# A minibinder against the mixed polar and apolar surface of ABHD14B

This site on human ABHD14B, a putative protein-lysine deacylase, consists mostly of loops, where hydrophobic side chains lie among charged groups and exposed backbone. A binder has to cover the greasy patches without leaving polar atoms buried and unpaired. All structures and binding effects here were predicted from computed models of the interface, not measured.

Target sequence: AASVEQREGTIQVQGQALFFREALPGSGQARFSVLLLHGIRFSSETWQNLGTLHRLAQAGYRAVAIDLPGLGHSKEAAAPAPIGELAPGSFLAAVVDALELGPPVVISPSLSGMYSLPFLTAPGSQLPGFVPVAPICTDKINAANYASVKTPALIVYGDQDPMGQTSFEHLKQLPNHRVLIMKGAGHPCYLDKPEEWHTGLLDFLQGLQ

Starting 88-residue minibinder: LTDEDVERVLAENQRLLERVAREAIRASGTAAEAKAEVRRAKSEEVREVKAKWLDEDDKDSTNRFEWLIYQMIKNHDAMNALIDRAFQ

A model of the two together, with the target as the first chain:
Amino acid sequence: AASVEQREGTIQVQGQALFFREALPGSGQARFSVLLLHGIRFSSETWQNLGTLHRLAQAGYRAVAIDLPGLGHSKEAAAPAPIGELAPGSFLAAVVDALELGPPVVISPSLSGMYSLPFLTAPGSQLPGFVPVAPICTDKINAANYASVKTPALIVYGDQDPMGQTSFEHLKQLPNHRVLIMKGAGHPCYLDKPEEWHTGLLDFLQGLQ
Amino acid sequence: LTDEDVERVLAENQRLLERVAREAIRASGTAAEAKAEVRRAKSEEVREVKAKWLDEDDKDSTNRFEWLIYQMIKNHDAMNALIDRAFQ
């Protein structure tokens, strides 16, 4: 197995400095990028400590986790929308451009639904994959917009998480989806069941075009 | 943050947002104006709850704080529906 290169830094997005961590295959060649977002109590550090960044890089992906505006090491960045309201889809588009990711798979737990859902459903959006983990704001996307999305999705939640069940009722409208329900897991289900998380995630990514 | 704290904060949040919505309906000429007042109150409440209850070192998998924020968002959304009915 090739070494993994890890680094961190900041990018400028719409005049705001955002912190990021990344892991790359040691060869420098990645199949595609995976952009990892986080919930309100967490940050990019969660993905580093869980080992998700490292495992993605070992599997041949460029893994990049940002700290969302006002959180983690991005505390000075102004959020483009109040919590619970959809951010403009242009926000994550600008993040993708600044990091030169190409179209990424987006991993989007909880709070980050306010960012990922408008990005996913923006006209002309074509992501290689989407991994929502009990995200908020799923009720703010209408059925026609869900139905128009071609992106394959892995919908993830813990069976002890009522937010997961609520979000699934909206997300199941995505035409191309699979579901990973983790028995005995709560809201940050990837923390409760890390091996199921990593196995399911990597299996999904392997099956993408 | 306890289950009892969550119940109390949500009840207080609901009462506050209902009061703000009813006052905004009386004072505003449009639904959009009334919704702006409720949005302002919701944002202030979320800020205050974060300041008081967010513990970045708490790794509890049940995560009462995230549930609380989610329910406050739902309280806000209910007020938008109330406002829409008042102006339709």
């Amino acid at each position: 197995a090739a070494s993994v290169e890890q680094r961190e830094g900041t990018i400028q997005v719409q005049g705001q400095a955002l912190f990021f961590r990344e892991a790359l295959p040691g060869s420098g060649q990645a199949r595609f990028s995976v952009l990892l977002l986080h919930g309100i109590r967490f940050s990019s550090e969660t993905w580093q400590n869980l080992g998700t960044l490292h495992r993605l890089a070992q599997a041949g992906y460029r893994a990049v986790a940002i700290d969302l505006p006002g959180l983690g090491h991005s505390k000075e960045a102004a959020a483009p929308a109040p919590i619970g309201e959809l951010a403009p889809g242009s926000f994550l588009a600008a993040v993708v451009d600044a990091l030169e990711l190409g179209p990424p798979v987006v991993i989007s737990p909880s709070l980050s639904g306010m960012y990922s859902l408008p990005f996913l459903t923006a006209p002309g959006s074509q992501l290689p994959g989407f991994v929502p983990v009990a995200p908020i704001c799923t009720d703010k996307i209408n059925a026609a917009n869900y139905a128009s999305v071609k992106t394959p999705a892995l919908i993830v939640y813990g069976d002890q998480d009522p937010m997961g069940q609520t979000s699934f009722e909206h997300l199941k409208q995505l035409p191309n989806h699979r579901v990973l329900i983790m028995k005995g897991a709560g809201h940050p289900c990837y923390l409760d069941k890390p091996e199921e998380w990593h196995t399911g995630l990597l299996d999904f990514l392997q099956g993408l075009q | 943050l306890t289950d009892e704290d969550v119940e109390r904060v949500l009840a207080e949040n609901q009462r506050l947002l209902e009061r703000v919505a009813r006052e905004a309906i009386r004072a505003s000429g449009t639904a959009a104006e009334a919704k702006a007042e409720v949005r302002r109150a919701k944002s202030e409440e979320v800020r205050e709850v974060k300041a008081k209850w967010l513990d970045e070192d708490d790794k509890d998998s049940t995560n009462r704080f995230e549930w609380l924020i989610y329910q406050m968002i739902k309280n806000h959304d209910a007020m938008n529906a109330l406002i829409d009915r008042a102006f339709q």

Each round mutated the best design so far, called the reference. Residues belong to the binder unless assigned to the target.

## Helix 3 and its flanking contacts

Round 1 put asparagine in place of Glu66, arginine in place of Trp67 and histidine in place of Lys74, all in helix 3. Glu66 had lain against target Ile40, Arg41 and His187, hydrogen-bonding to the last. Trp67 had covered target Pro162 and Met163, and Lys74 had paired with target Asp139. Set against the reference, this variant was predicted to be probably a weaker binder. It docked differently, with Asn66 bonding to the backbone of target Ala81 and Ile83, while Arg67 and His74 found no lasting partner. Losing both aromatic packing and a salt bridge may have unseated it.

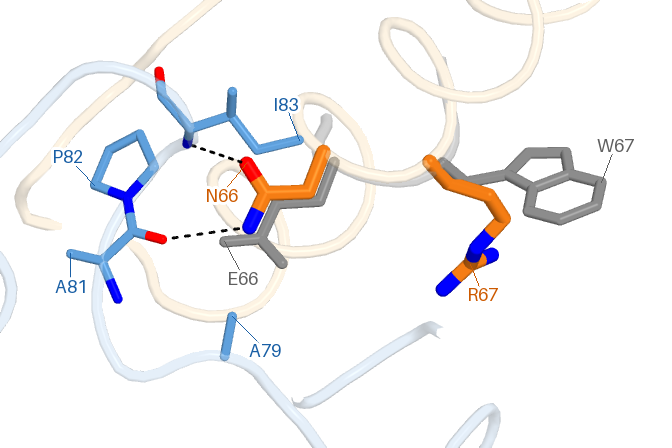
Asparagine in place of Glu66 and arginine in place of Trp67 near target Ala81, Pro82 and Ile83, with the old binder overlaid on the new pose (old side chains gray, new orange, target residues blue). Each close-up shows one of several predicted models, with close polar atoms joined by dashes; a bond that most other predictions lack is treated as absent in the text.

Round 2 put phenylalanine in place of Ser43 (helix 2), tyrosine in place of Leu54 (loop) and isoleucine in place of Asn63 (helix 3). Ser43 had grazed target Pro82, and the others had rested on target Arg41. Predicted binding trailed far behind that of the reference. No reliable complex emerged, perhaps because the added bulk fitted poorly.

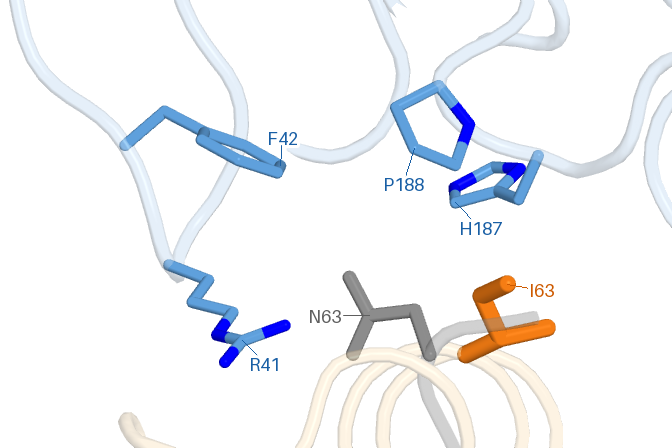
Isoleucine in place of Asn63, near target Arg41, Phe42 and His187.

Round 3 tested only histidine in place of Glu66, the hydrogen-bond partner of target His187. Modelled engagement with the target faded sharply, and the binder's placement became uncertain. In this background, the carboxylate may have been needed beside positively charged target Arg41.

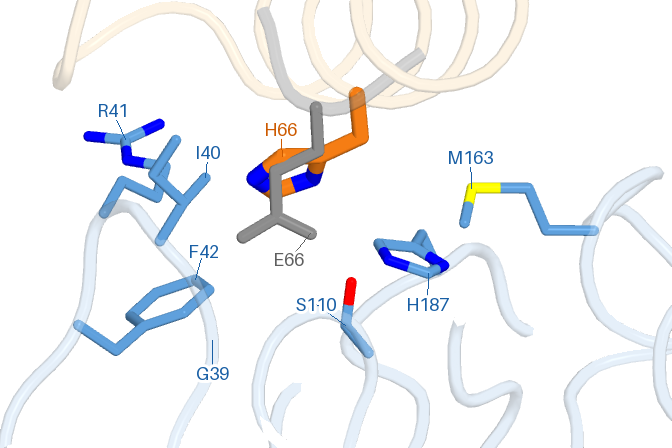
Histidine in place of Glu66, near target Ile40, Arg41 and His187.

Round 4 put lysine in place of Arg39 (helix 2), asparagine in place of Ser61 (helix 3) and leucine in place of Trp67. Arg39 had formed a salt bridge with target Glu85, Ser61 had hydrogen-bonded to target His187 and Asp192, and Trp67 had covered target Pro162 and Met163. The mutations greatly weakened predicted binding and left no dependable pose. Leucine may have been too small, although its effect was not isolated.

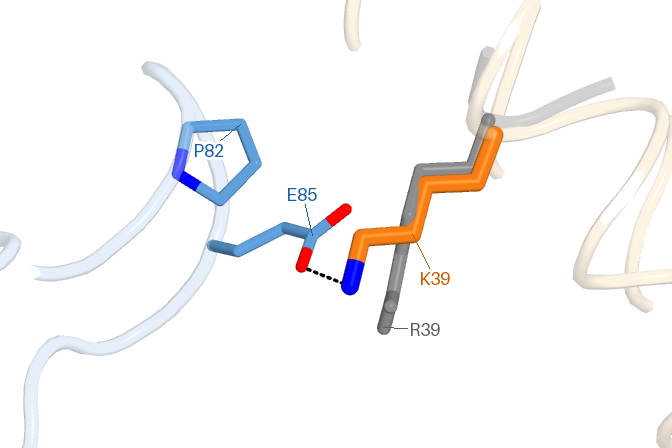
Lysine in place of Arg39, near target Pro82 and Glu85.

Round 5 put leucine in place of Phe65, tyrosine in place of Glu66 and glycine in place of Trp67, a stretch that had spanned target Ile40, His187 and Met163. The prediction versus the reference: far weaker. The model did not settle on an interface. Glycine plausibly both uncovered the hydrophobic patch and loosened the helix.

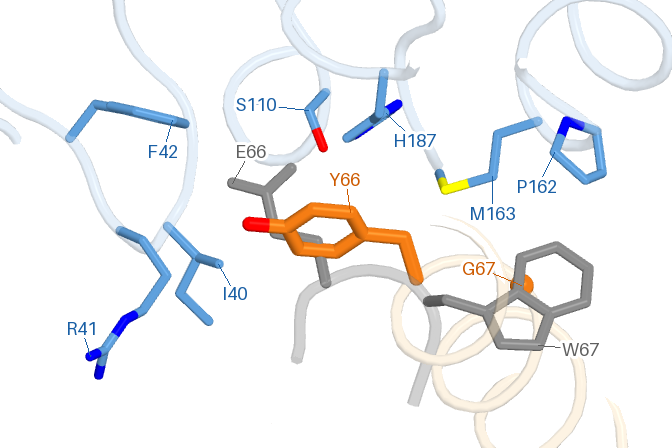
Tyrosine in place of Glu66 and glycine in place of Trp67, near target Pro162, Met163 and His187.

## Around target Arg41 and His187

Round 6 put asparagine in place of Asp58, a loop residue whose backbone had hydrogen-bonded to target Arg41. The variant was predicted to engage the target far less strongly than the reference did, and could not be placed reliably. A backbone contact did not explain this, though the lost negative charge may have mattered.

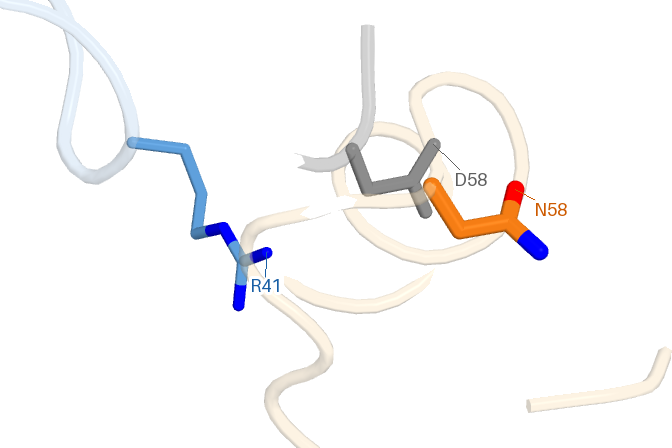
Asparagine in place of Asp58, near target Arg41.

Round 7 put glutamine in place of Ser61, valine in place of Glu66 and tyrosine in place of Ile69, all in helix 3. Ser61 and Glu66 had bonded to target His187, while Ile69 had brushed target Ile83. Set against the reference, the variant was a much weaker predicted binder. Its contacts were unresolved; lost polar bonds or crowding by tyrosine could have contributed.

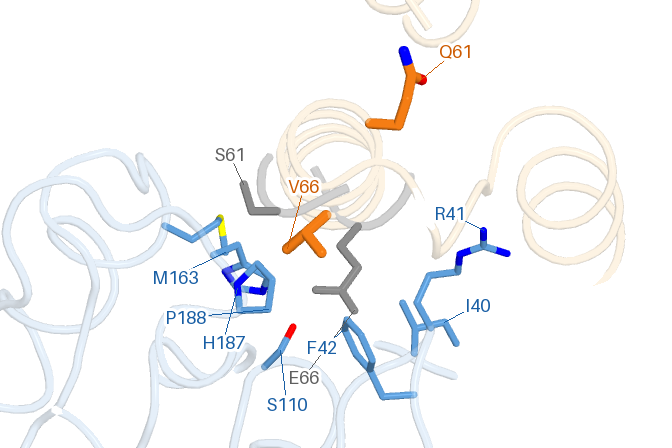
Valine in place of Glu66 and glutamine in place of Ser61, near target Arg41 and His187.

Round 8 altered the same contacts, with histidine in place of Ser61, threonine in place of Glu66 and leucine in place of Ile69. Computed binding resembled that of the reference, which was retained. His61 had no steady partner, and Leu54 left target Arg41. However, Thr66 met target Met163 and His187, Leu69 packed against target Ile83, Lys59 paired with target Asp192, and Tyr70 reached target Thr166. The gains apparently offset the losses.

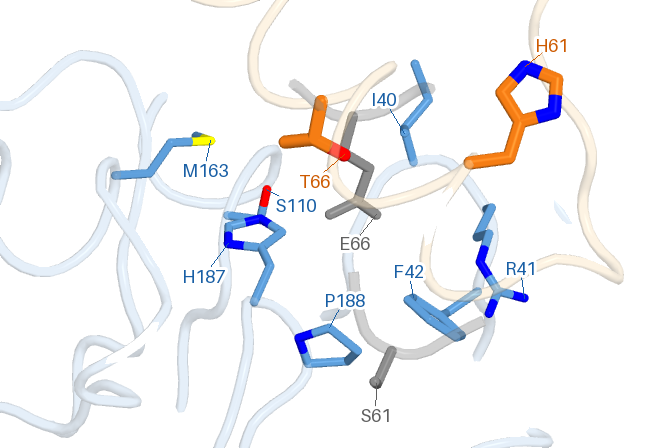
Threonine in place of Glu66 and histidine in place of Ser61, near target Met163 and His187.

Round 9 put proline in place of Lys59, aspartate in place of Glu66 and phenylalanine in place of Trp67. Lys59, early in helix 3, had skimmed target Arg41; the others had touched target His187 and Met163, respectively. Predicted engagement faded, with no trustworthy pose. The shorter side chains may have fallen short of their partners.

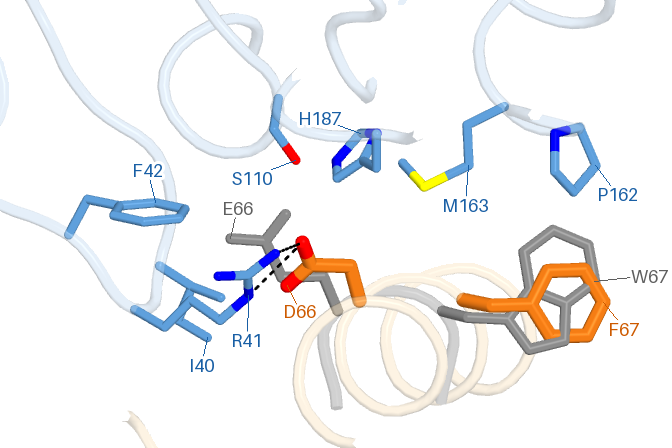
Aspartate in place of Glu66 and phenylalanine in place of Trp67, near target Pro162, Met163 and His187.

Round 10 put histidine in place of Lys42 in helix 2, with glycine in place of Leu54 and glutamine in place of Asp55 in the loop. Lys42 had bonded to target Glu85 and the backbone of target Ile83. Leu54 had leaned on target Arg41, which Asp55 only grazed. Together, the mutations greatly strengthened predicted binding, and this variant became the reference.

His42 kept the backbone bond without the salt bridge, the Gly54 backbone hydrogen-bonded to target Arg41, and Gln55 stayed peripheral. Lys59, Thr62 and Ile69 gained contacts with target Asp192, Phe42 and Ile40, respectively. Glycine's flexibility may have let the loop seat better, but no mutation was tested alone.

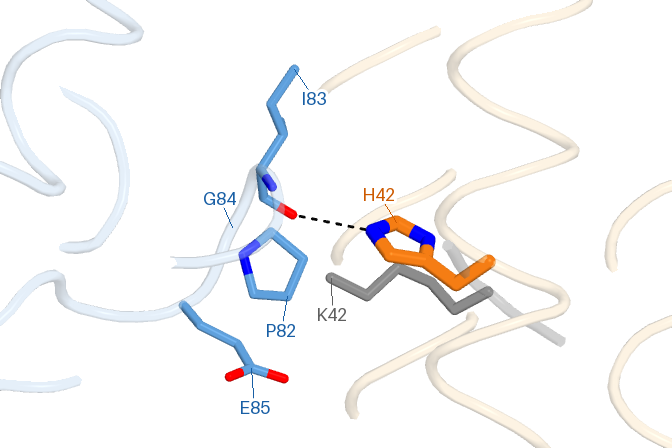
Histidine in place of Lys42, near target Ile83 and Glu85.

## The target's Ile40 and Ile83 loops

Round 11 put tryptophan in place of Phe65, which had packed against target Ile40 and Arg41. The prediction versus the reference: much weaker. Trp65 kept those partners and Lys59 settled against target Asp192, but Lys50 lost target Ile40, and Thr62 lost target Phe42 and Pro188. The larger ring probably displaced its neighbours.

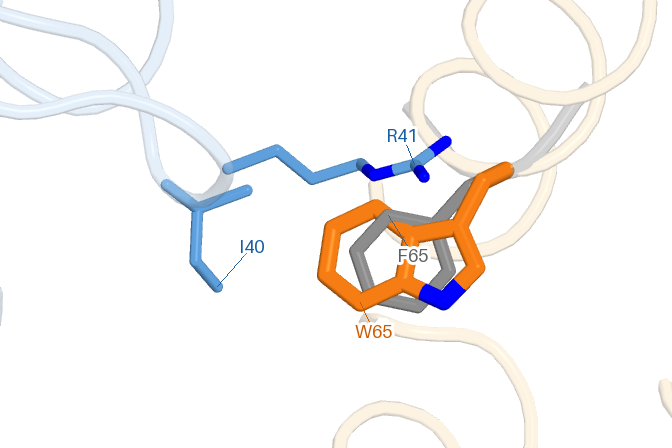
Tryptophan in place of Phe65, near target Ile40 and Arg41.

Round 12 put tryptophan in place of each of Val46 (helix 2), Asn63 and Ile73 (helix 3). Val46 had brushed target Ile83, Asn63 had bonded to the backbone of target His187, and Ile73 had covered target Ile83 and Gly84. In the model, the variant engaged the target far less strongly than the reference did. No credible arrangement appeared, suggesting too little room for the rings.

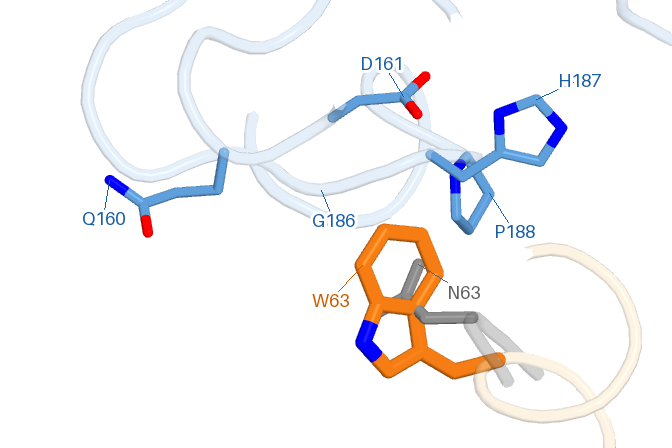
Tryptophan in place of Asn63, near target Gln160, Gly186 and His187.

Round 13 put tyrosine in place of Arg39, tryptophan in place of Ser61 and valine in place of Tyr70. Arg39 had contacted target Pro82 and Glu85, the Ser61 backbone had bonded to target Arg41, and Tyr70 had rested on target Met163. Beside the reference, this was a far weaker predicted binder. Its pose was uncertain; crowding at position 61 or lost packing at 70 may have contributed.

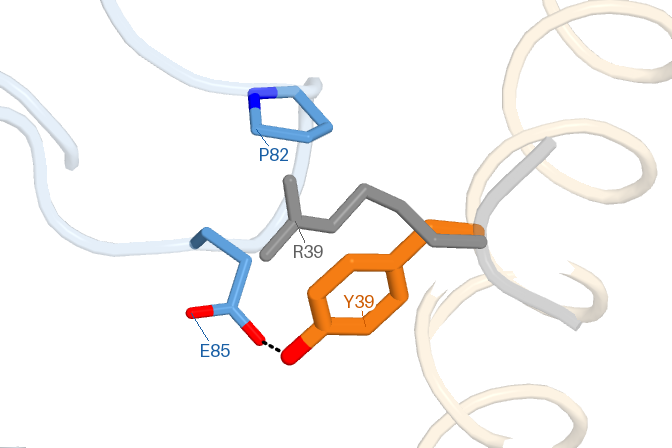
Tyrosine in place of Arg39, near target Pro82 and Glu85.

Round 14 put alanine in place of Arg39, histidine in place of Glu66 and arginine in place of His76 (helix 3). Arg39 had paired with target Glu85, which His76 scarcely reached. Glu66 had bonded to target Ser110 and touched target His187. Predicted binding slightly surpassed that of the reference, and the mutations were carried forward.

Ala39 only grazed target Pro82, His66 packed against target Arg41 and His187, and Arg76 bonded to the backbone of target Ile83 and Gly84. Lys50 gained a bond to the backbone of target Ile40, Lys59 traded its salt bridge for hydrogen bonds, and Thr62 and Ile69 lost some packing. Given round 3, histidine's fit at position 66 presumably depended on the earlier or accompanying mutations.

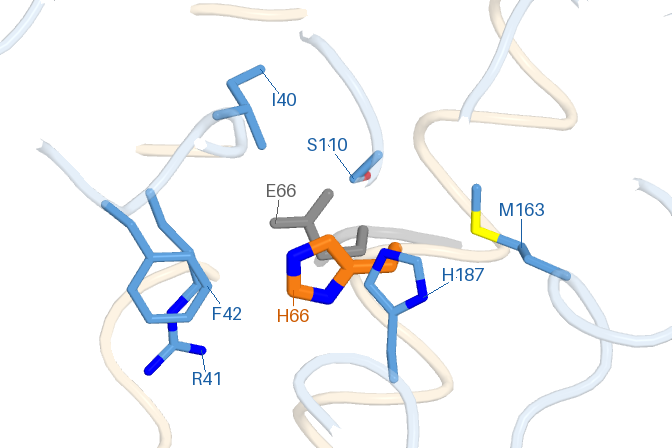
Histidine in place of Glu66, near target Arg41, Ser110 and His187.

## The patches at target Pro188 and Met163

Round 15 put isoleucine in place of Thr62 in helix 3, which had hydrogen-bonded to target Arg41 and touched target Pro188. Predicted engagement intensified, making this variant the reference. Ile62 gave up the hydrogen bond and stayed against the proline, whose apolar ring probably suited a hydrocarbon partner better.

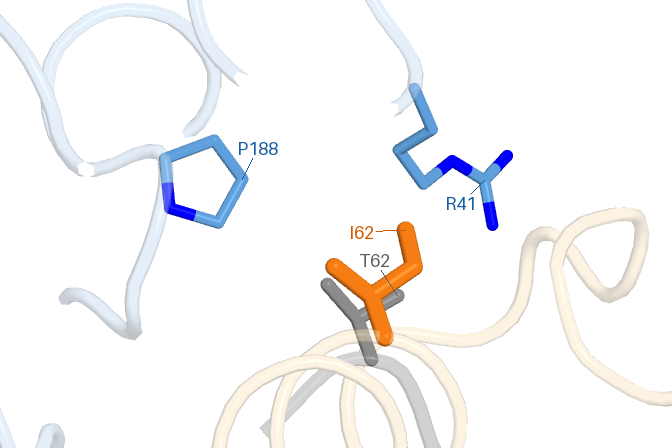
Isoleucine in place of Thr62, near target Arg41 and Pro188.

Round 16 put tryptophan in place of Lys50 (helix 2), glutamine in place of Glu56 (loop) and tryptophan in place of Tyr70. These had contacted target Ile40, Arg41 and Met163, respectively. The mutations left predicted binding about unchanged and were not kept. Trp50 covered target Ile40 and Leu71, and Trp70 spread across target Pro162, Met163 and Thr166. Hydrogen bonds from positions 42, 50 and 56 disappeared, however, perhaps cancelling the broader packing.

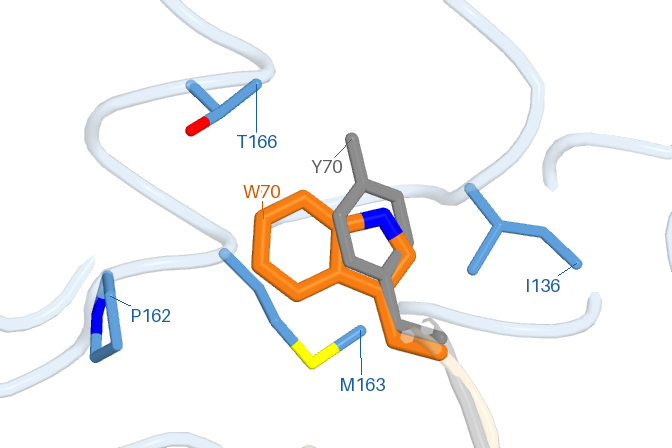
Tryptophan in place of Tyr70, near target Pro162, Met163 and Thr166.

## The whole interface

The best design came from round 15 and also carried the mutations of rounds 10 and 14. Its predicted binding far exceeded that of the start.

Final sequence: LTDEDVERVLAENQRLLERVAREAIRASGTAAEAKAEVARAHSEEVREVKAKWGQEDDKDSINRFHWLIYQMIKNRDAMNALIDRAFQ

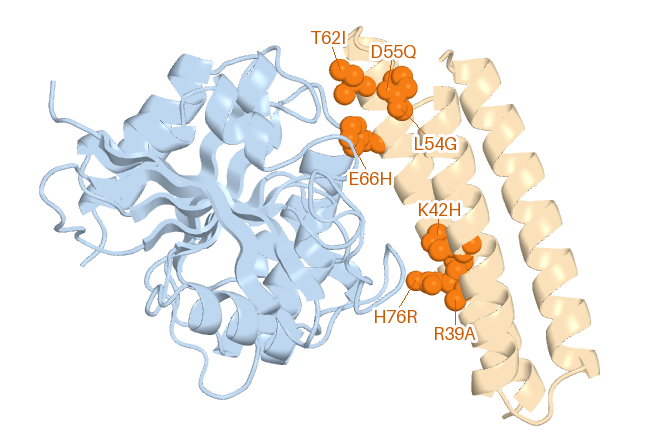
The final complex, with the target pale blue, the binder pale orange and side chains that differ from the start as orange spheres.

The predictions favored an interface carried by apolar and aromatic side chains along helix 3: Ile62 on target Pro188, Phe65 on target Ile40, Trp67 and Tyr70 on target Met163, and Ile73 on target Ile83. Around target Arg41, they favored a loop offering backbone hydrogen bonds, with Gly54 and an acidic Asp58. His42, Lys50 and Asn63 supplied polar partners for target backbone, while Lys74 and Asp77 paired with target Asp139 and Lys140. Position 66 depended on context, accepting glutamate initially and threonine or histidine only alongside other mutations.

The predictions argued against neutralizing Asp58 or enlarging Phe65 to tryptophan. Less certainly, since these mutations came in groups, they also argued against replacing Trp67 or putting bulky apolar residues at position 63.